The target is the damage-inducible protein DinB from Alphaproteobacteria.

Target sequence: MISAEYCRLMARYNTWQNASLVTAADGLTNVDRWKDRGAFFQSIAATLNHIYWADALMLQRLKGNERPEETIKHSLTSPSDWDDFKTLRLQRNEEIEEWAARLLDADLNGIVVWYPGDGSTRIEKPKALCAIQLFNHQTHHRGQVHAMLTAAGAEPEPTDLSMLP

Starting nanobody, numbered sequentially along the chain: QVQLVETGGGSVQAGDSLTLSCAASERIEDYFKLGWYRQVPGKEREPVAALFIVSGKTNYADSVEGRFTISRDNAKNTMYLRMSSLKPEDTAVYYCAAAAPLDIDELYYYWGQGTQVTVSS

Backbone model:
């Protein structure tokens, strides 16, 4: 099982690693950020957008919103503007850190409920598992972005969690 | 939820060309992947062509590569399958599909009702 302190650590790691990837991607042209590089969601920009919208949706679930208005469908194409993305990503990092800062160990007990897609299926999972997945999903897709960035000649920062400042 | 409607099917002779259309009830550029599938009675639906919205990349089944072309017109919310050099083996019900993330990474597929293509020798 996990603790609230684990979530605070991982929120700081998220902020650090997202800043690292954003800085590396900022050195590319917009054409290079959108270029299909063979990843699951094809490009650096589409994958970063997906992480941002997935974070939004998963955080709402963790806050008890069973039917958030946010959807994942447009996540691969929006935002299209790089400066807009940078602003949105920074804001989401702060929201995740604020959520983790207020978390108590007891808040990780219980379940999360949501209704994906057309809303006809009820999903119920342990809240601790959903908190782990927020950070696990970020790291999974950041690995894809990191690979694309290094293939493009960019140099992200180190990724080892033990190097967290 | 999106509705997809195929048109343009029919009976043709081997060697002929035919273009299928698939009209969507909402913006097709909101999707991750568009595709055409086909099904012969008694068999499972098989992929024919795919178009990835963001990159524009296309993929084709080996049996149709070089003969079929998937394309789209965003302004009309329509995708197309241009089929040339048709063979009797291409006889099937053709379905268009659109796929997008539904629950984080999981893709969900929306399907049309199908249109019959019959190719006589």
């Amino acid at each position: 099982m996990i603790s609230a302190e684990y979530c605070r650590l991982m929120a700081r790691y998220n902020t650090w690693q997202n800043a690292s990837l954003v800085t590396a991607a900022d050195g590319l042209t917009n054409v290079d950020r959108w270029k299909d590089r063979g990843a699951f969601f094809q490009s650096i920009a589409a994958t970063l957008n997906h992480i941002y919208w997935a974070d939004a949706l998963m955080l709402q679930r963790l806050k008890g919103n069973e039917r958030p208005e946010e959807t994942i469908k447009h996540s691969l194409t929006s935002p299209s503007d790089w400066d807009d993305f940078k602003t949105l990503r920074l804001q989401r990092n702060e929201e995740i850190e604020e959520w983790a800062a207020r978390l108590l160990d007891a808040d990780l007990n219980g379940i999360v409920v949501w209704y994906p897609g057309d809303g006809s299926t009820r999903i119920e999972k342990p809240k601790a598992l959903c908190a782990i997945q927020l950070f696990n999903h970020q790291t999974h897709h950041r690995g894809q972005v990191h690979a694309m960035l290094t293939a493009a000649g960019a140099e992200p920062e180190p990724t080892d969690l033990s190097m967290l400042p | 939820q999106v509705q997809l409607v195929e048109t343009g099917g029919g009976s043709v002779q081997a060697g002929d060309s035919l273009t299928l259309s698939c009209a969507a009830s909402e913006r097709i550029e909101d999707y991750f992947k568009l595709g055409w599938y086909r099904q012969v009675p008694g068999k499972e639906r098989e992929p024919v062509a795919a178009l990835f919205i963001v990159s524009g990349k296309t993929n084709y089944a080996d049996s149709v590569e070089g003969r079929f072309t998937i394309s789209r017109d965003n302004a009309k919310n329509t995708m197309y399958l241009r089929m040339s050099s048709l063979k009797p083996e291409d006889t099937a019900v053709y379905y268009c599909a659109a796929a997008a993330p539904l629950d984080i990474d999981e893709l969900y597929y929306y399907w049309g009702q199908g249109t019959q293509v019959t190719v006589s020798s």

The structures and effects on binding described here are a computer model's predictions, presumably reasonable but not measured.

The first mutant combines D30Q in CDR1, V54W in CDR2, and A100Q and D105L in CDR3, and its predicted binding is weaker than that of the starting design. Originally, the binder's Val54 rests against target Trp34, Ala100 meets target Lys73, and Asp30 only grazes that lysine. Binder Asp105 hydrogen-bonds to target His50, His137 and His141. The mutant cannot be placed reliably on the target, so its contacts are unknown. Leucine cannot make the aspartate's side-chain hydrogen bonds, and tryptophan may crowd position 54, but neither can be singled out. The starting design remains the current lead.

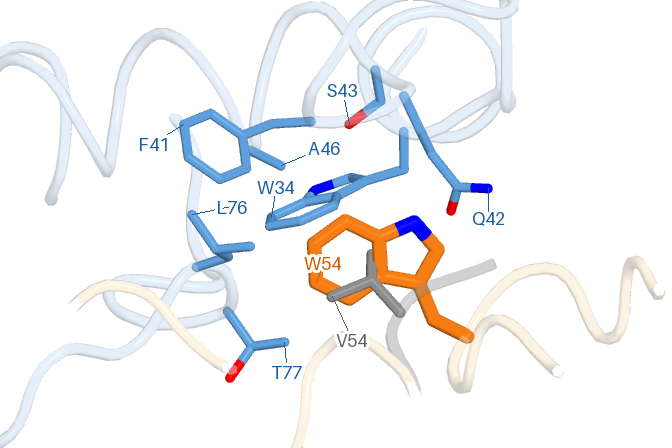
The V54W change near target Trp34, Leu76 and Thr77, with the old side chain in gray, the new one in orange and target residues in blue. The close-ups each come from a single predicted structure, whose polar contacts are dashed; the discussion ignores those that don't recur across predictions.

With P101I alone, in CDR3, the modelled interaction gets stronger. The binder's Pro101 touches target Ile72 and Leu76, while isoleucine keeps both and also reaches Phe41. Its branched hydrocarbon side chain probably fills this nonpolar patch more completely. Elsewhere, binder Leu107 gains contact with target Phe40, although Tyr31 and Ala100 leave target Lys73 and Asp103 no longer lies against target Trp114. This mutant becomes the current lead.

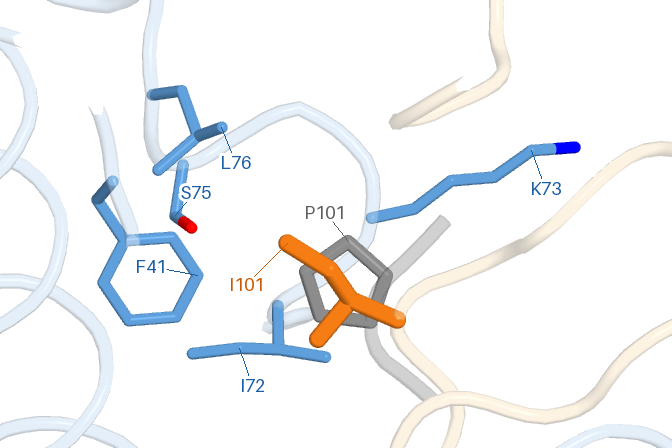
The P101I change beside target Phe41, Ile72 and Leu76.

Combining K57L in CDR2 with L102S and L107V in CDR3 is predicted to be damaging. Binder Lys57 lies against target Asp36, which the uncharged leucine hardly reaches. Ser102 trades the leucine's packing against target Gly117 for a hydrogen bond between the backbones, and Val107 still meets target Phe40. Binder Asp30 gains a hydrogen bond to target His74, and Val54 a contact with target Ala46. These gains may fail to offset the loss of a positive charge beside Asp36 and of nonpolar bulk in CDR3. The current lead is unchanged.

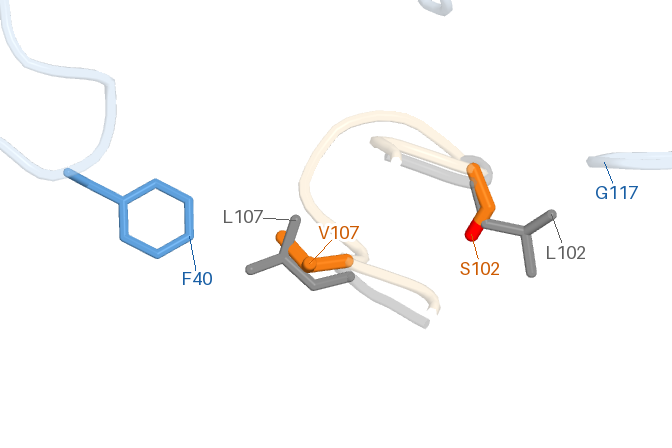
The L102S and L107V changes with target Gly117 and Phe40.

Predicted binding is stronger for the mutant carrying K57R, L102Y and I104L. Binder Arg57 keeps the lysine's contact with target Asp36 and adds a salt bridge, an interaction well suited to its broad guanidinium group. Tyr102 extends across target Pro116 as well as Gly117, a loop that offers a good surface for an aromatic ring. In CDR3, Leu104 retains the isoleucine's contacts with target Ala54, Met58 and His137 but gives up Leu57. The salt bridge and wider packing are plausible sources of the gain, though their shares are unknown. All three changes enter the current lead.

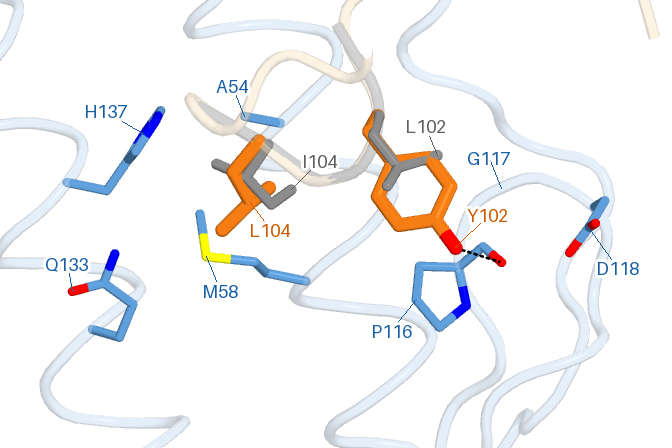
The I104L and L102Y changes among target Ala54, Met58, His137, Pro116 and Gly117.

The next mutant carries F32W in CDR1 along with V54P, Y102L and D103E, and the modelled interaction gets much weaker. Binder Trp32 keeps target Phe41 and Leu76 but loses the phenylalanine's contact with Phe40. Pro54 stays beside target Leu76 and Thr77 while losing Trp34, and Leu102 makes no lasting contact where tyrosine covers the target loop. In CDR3, Asp103 forms a salt bridge with target Arg61, hydrogen-bonds to Trp114 and lies against Trp114 and Pro116; glutamate retains only the salt bridge. The damage may well be cumulative, and none of these changes is kept.

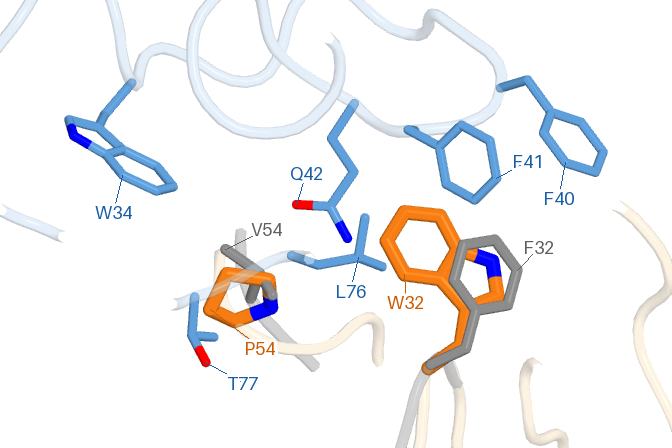
The F32W and V54P changes near target Phe40, Phe41, Trp34, Leu76 and Thr77.

Together, I101V, Y102G and D103E are predicted to be severely damaging. The binder's shorter Val101 keeps target Phe41 and Leu76 but loses Ile72. Gly102, with no side chain, leaves target Pro116 and Gly117 and merely brushes Ile72. Glu103 preserves the salt bridge to target Arg61 and touches Leu57, Ile72 and Pro116, but loses the hydrogen bond to Trp114. Binder Leu104 also comes away from target Ala54 and Met58, suggesting that this stretch of CDR3 sits less snugly as a whole. The current lead stands.

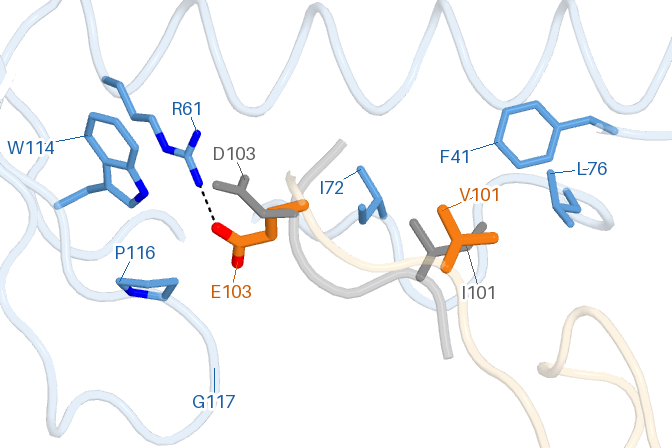
The D103E and I101V changes among target Arg61, Trp114, Pro116, Phe41, Ile72 and Leu76.

A mutant with Y31F, F52W, V54L and A100E has stronger predicted binding. Whereas binder Ala100 has no lasting partner in the current lead, Glu100 lies along target Lys73 and forms a salt bridge with it. In CDR2, Trp52 meets target Gln42 as phenylalanine does, but with a larger ring system, and Leu54 keeps target Trp34 and Thr77 while giving up Leu76. Neither aromatic residue at CDR1 position 31 steadily touches the target. The new charge pair is an attractive explanation, although it is not tested alone. All four changes are carried forward.

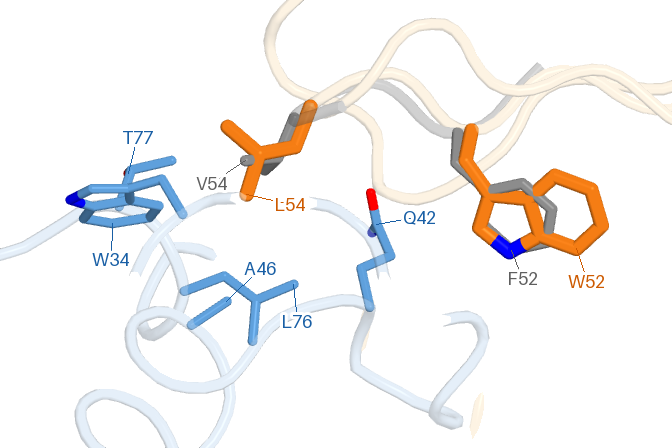
The V54L and F52W changes beside target Trp34, Thr77 and Gln42.

Y108E, in CDR3, leaves predicted binding about the same. Neither tyrosine nor glutamate at this binder position stays in contact with the target, which probably explains why so different a side chain is accommodated. Binder Leu54 loses target Trp34, Glu100 loses its packing against target Lys73, and the Leu104 backbone loses a hydrogen bond to target His50, all without evident cost. The current lead keeps Tyr108.

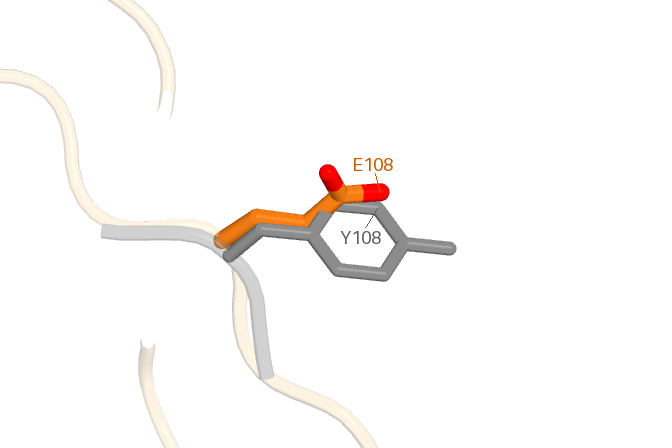
The Y108E change, with no target residue near enough to be drawn.

D30E is predicted to be tolerated, with no clear gain or loss. The binder's Asp30 rests against target His74, and the longer glutamate hydrogen-bonds to it, while the bond from the binder's Leu104 backbone to target His50 again disappears. An added hydrogen bond need not help, perhaps because it only replaces bonds to water. The change is not adopted.

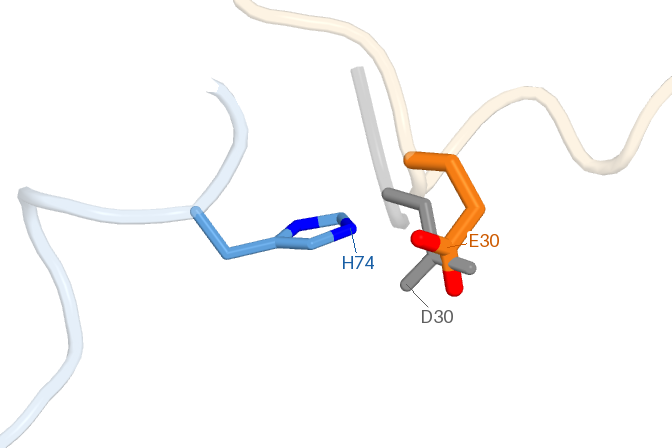
The D30E change next to target His74.

With D30N, the modelled interaction is also essentially unchanged. Binder Asn30 touches target His74 as aspartate does, and the Leu104 backbone bond to target His50 is once more absent. Since neither lengthening nor neutralizing the side chain matters much, position 30 seems to depend little on exact reach or charge. Asp30 stays in the current lead.

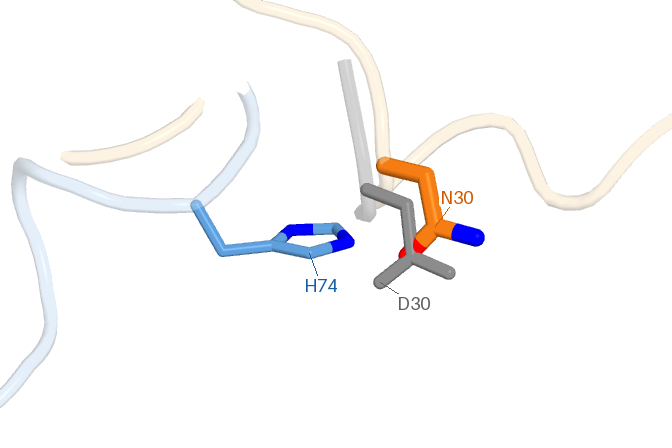
The D30N change next to target His74.

Predicted binding is weaker after the single CDR2 change S55R. The binder's Ser55 hydrogen-bonds to target Asp36 and Gln42, with a further bond to Gln42 involving backbone. Arginine loses these bonds, instead lying against Trp34 and Asp36 and bonding to the Trp34 backbone. Binder Leu54 shifts from target Trp34 and Thr77 to Gln42, and Glu100 loses its packing against target Lys73. Although a positive charge near Asp36 looks appealing, arginine is probably too long for the close polar network that serine makes. Ser55 is retained.

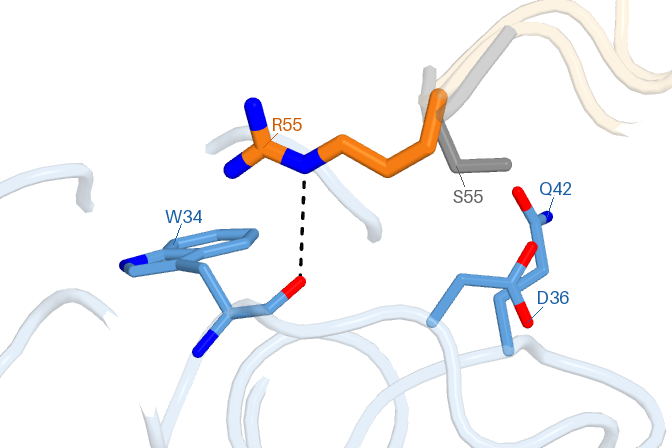
The S55R change among target Trp34, Asp36 and Gln42.

When L54I, S55T, D105T and L107V are combined, the modelled interaction gets far weaker. Little appears lost in CDR2, where binder Ile54 keeps target Trp34 and Thr77 and adds Leu76, and Thr55 preserves the serine's hydrogen bonds. In CDR3, however, Thr105 touches target Phe41 and His141 but makes none of the aspartate's bonds to His50, His137 and His141, and Val107 loses target Phe40. Because valine at 107 keeps that contact in an earlier mutant, its loss here may follow from disturbing position 105. The missing histidine bonds are the likeliest cause of the decline, and the current lead is unchanged.

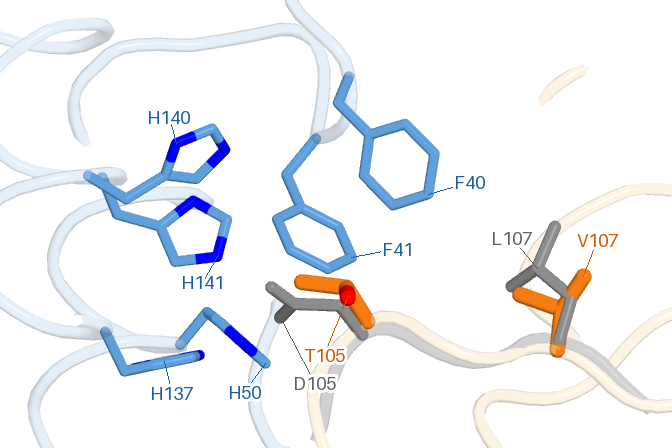
The D105T and L107V changes near target His50, His137, His141, Phe40 and Phe41.

On its own, W52S is predicted to be damaging. Binder Trp52 presents a broad face to target Gln42, which the small serine scarcely reaches. The nearby binder Leu54 also loses target Trp34 and Thr77, and Glu100 loses its packing against target Lys73. The large ring therefore seems both to cover Gln42 and to help position CDR2. The current lead keeps its tryptophan.

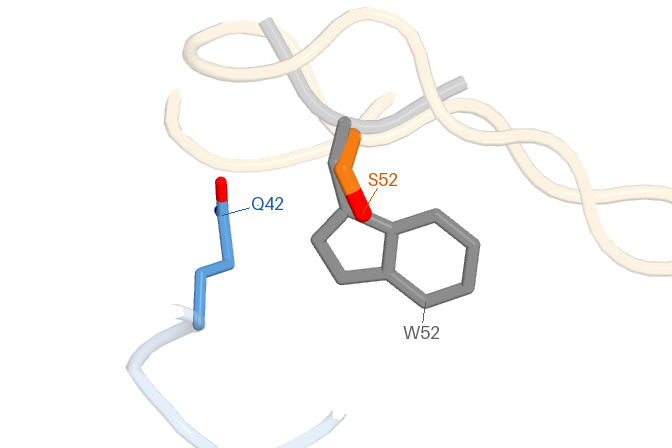
The W52S change beside target Gln42.

For the mutant with E100V, D103E and D105Y, predicted binding is much weaker. Binder Val100 cannot form a salt bridge and only grazes target Lys73. Tyr105 has no stable contact with the target, abandoning the aspartate's bonds to the histidines. This time Glu103 preserves the aspartate's interactions with target Arg61, Trp114 and Pro116, so the contacts point toward the carboxylates lost at 100 and 105. The mutant is set aside.

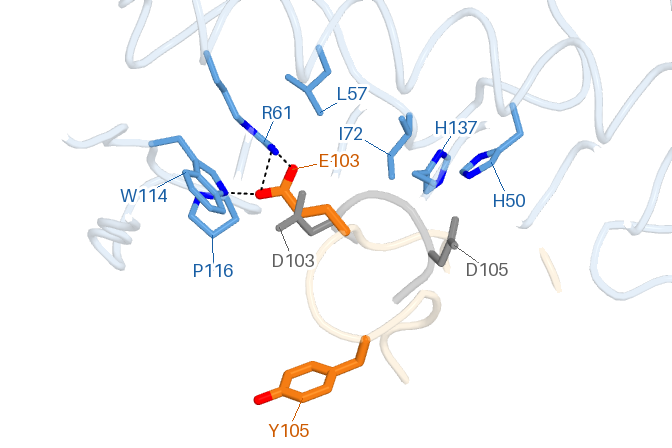
The D103E and D105Y changes with target Arg61, Trp114, Pro116, His50 and His137.

The combination of S55N, R57K, D103N and L104A is predicted to be strongly damaging. Binder Asn55 still hydrogen-bonds to target Asp36 and Gln42, though the backbone bond is gone, and Lys57 keeps a salt bridge to Asp36 without the arginine's packing. Asn103 hydrogen-bonds to target Arg61 and Trp114 but, being neutral, loses the salt bridge. Ala104 is too short to do more than skim target Ala54, Met58 and His137, against which leucine fits. Binder Trp52 also leaves target Gln42, and Leu54 leaves Trp34 and Thr77. Lost charge pairing and an underfilled site at 104 probably both contribute, and the current lead stands.

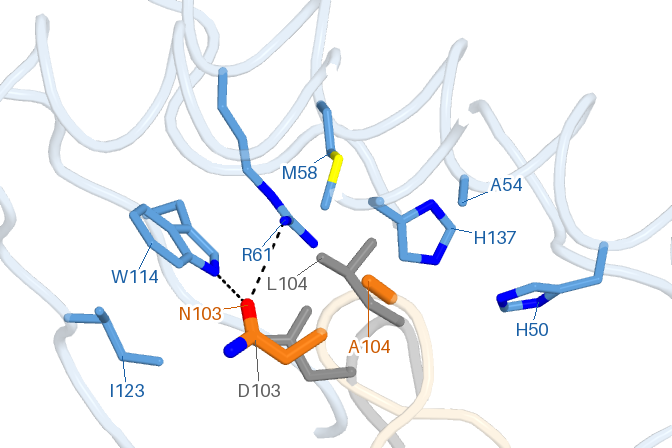
The L104A and D103N changes among target Ala54, Met58, His137, Arg61 and Trp114.

The best design overall is thus the current lead, carrying Y31F, F52W, V54L, K57R, A100E, P101I, L102Y and I104L. Its interface is modelled with confidence, and its predicted binding is far stronger than that of the starting nanobody.

Final sequence: QVQLVETGGGSVQAGDSLTLSCAASERIEDFFKLGWYRQVPGKEREPVAALWILSGRTNYADSVEGRFTISRDNAKNTMYLRMSSLKPEDTAVYYCAAAEIYDLDELYYYWGQGTQVTVSS

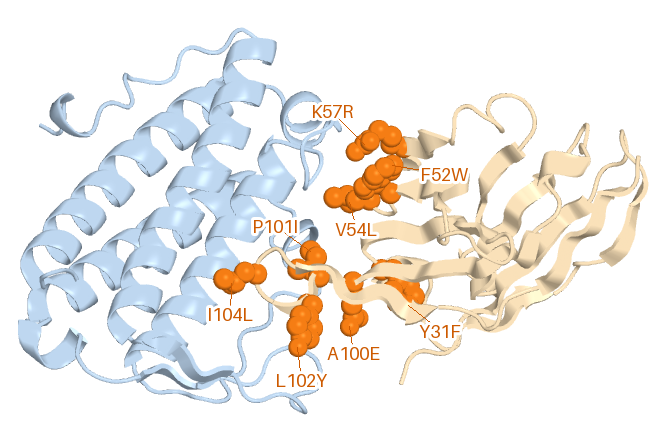
The final complex, with the target in pale blue, the binder in pale orange and the side chains that differ from the start as orange spheres.

For this target, the predictions favor a CDR3 that interleaves acidic and hydrophobic side chains. Binder Glu100 pairs with target Lys73, Asp103 with Arg61 and Trp114, and Asp105 with His50, His137 and His141. Among these, binder Ile101 fills the target patch of Phe41, Ile72 and Leu76, Tyr102 covers Pro116 and Gly117, Leu104 fits against Ala54, Met58 and His137, and Leu107 meets Phe40. In CDR2, the favored arrangement is a large aromatic at 52 against target Gln42, an aliphatic residue at 54 beside Trp34, a small hydrogen-bonding residue at 55, and arginine at 57 for target Asp36. CDR1 contributes Phe32 against target Phe41 and Leu76, and a salt bridge from Glu26 to Lys73.

The predictions argue against putting a long side chain at binder position 55 or shrinking position 52, each of which is tested alone. They also disfavor replacing Asp103 or Asp105 and trimming positions 101, 102 or 104, although that evidence comes from combined changes. Positions 30 and 108 appear tolerant of the substitutions tried, with little to gain from them.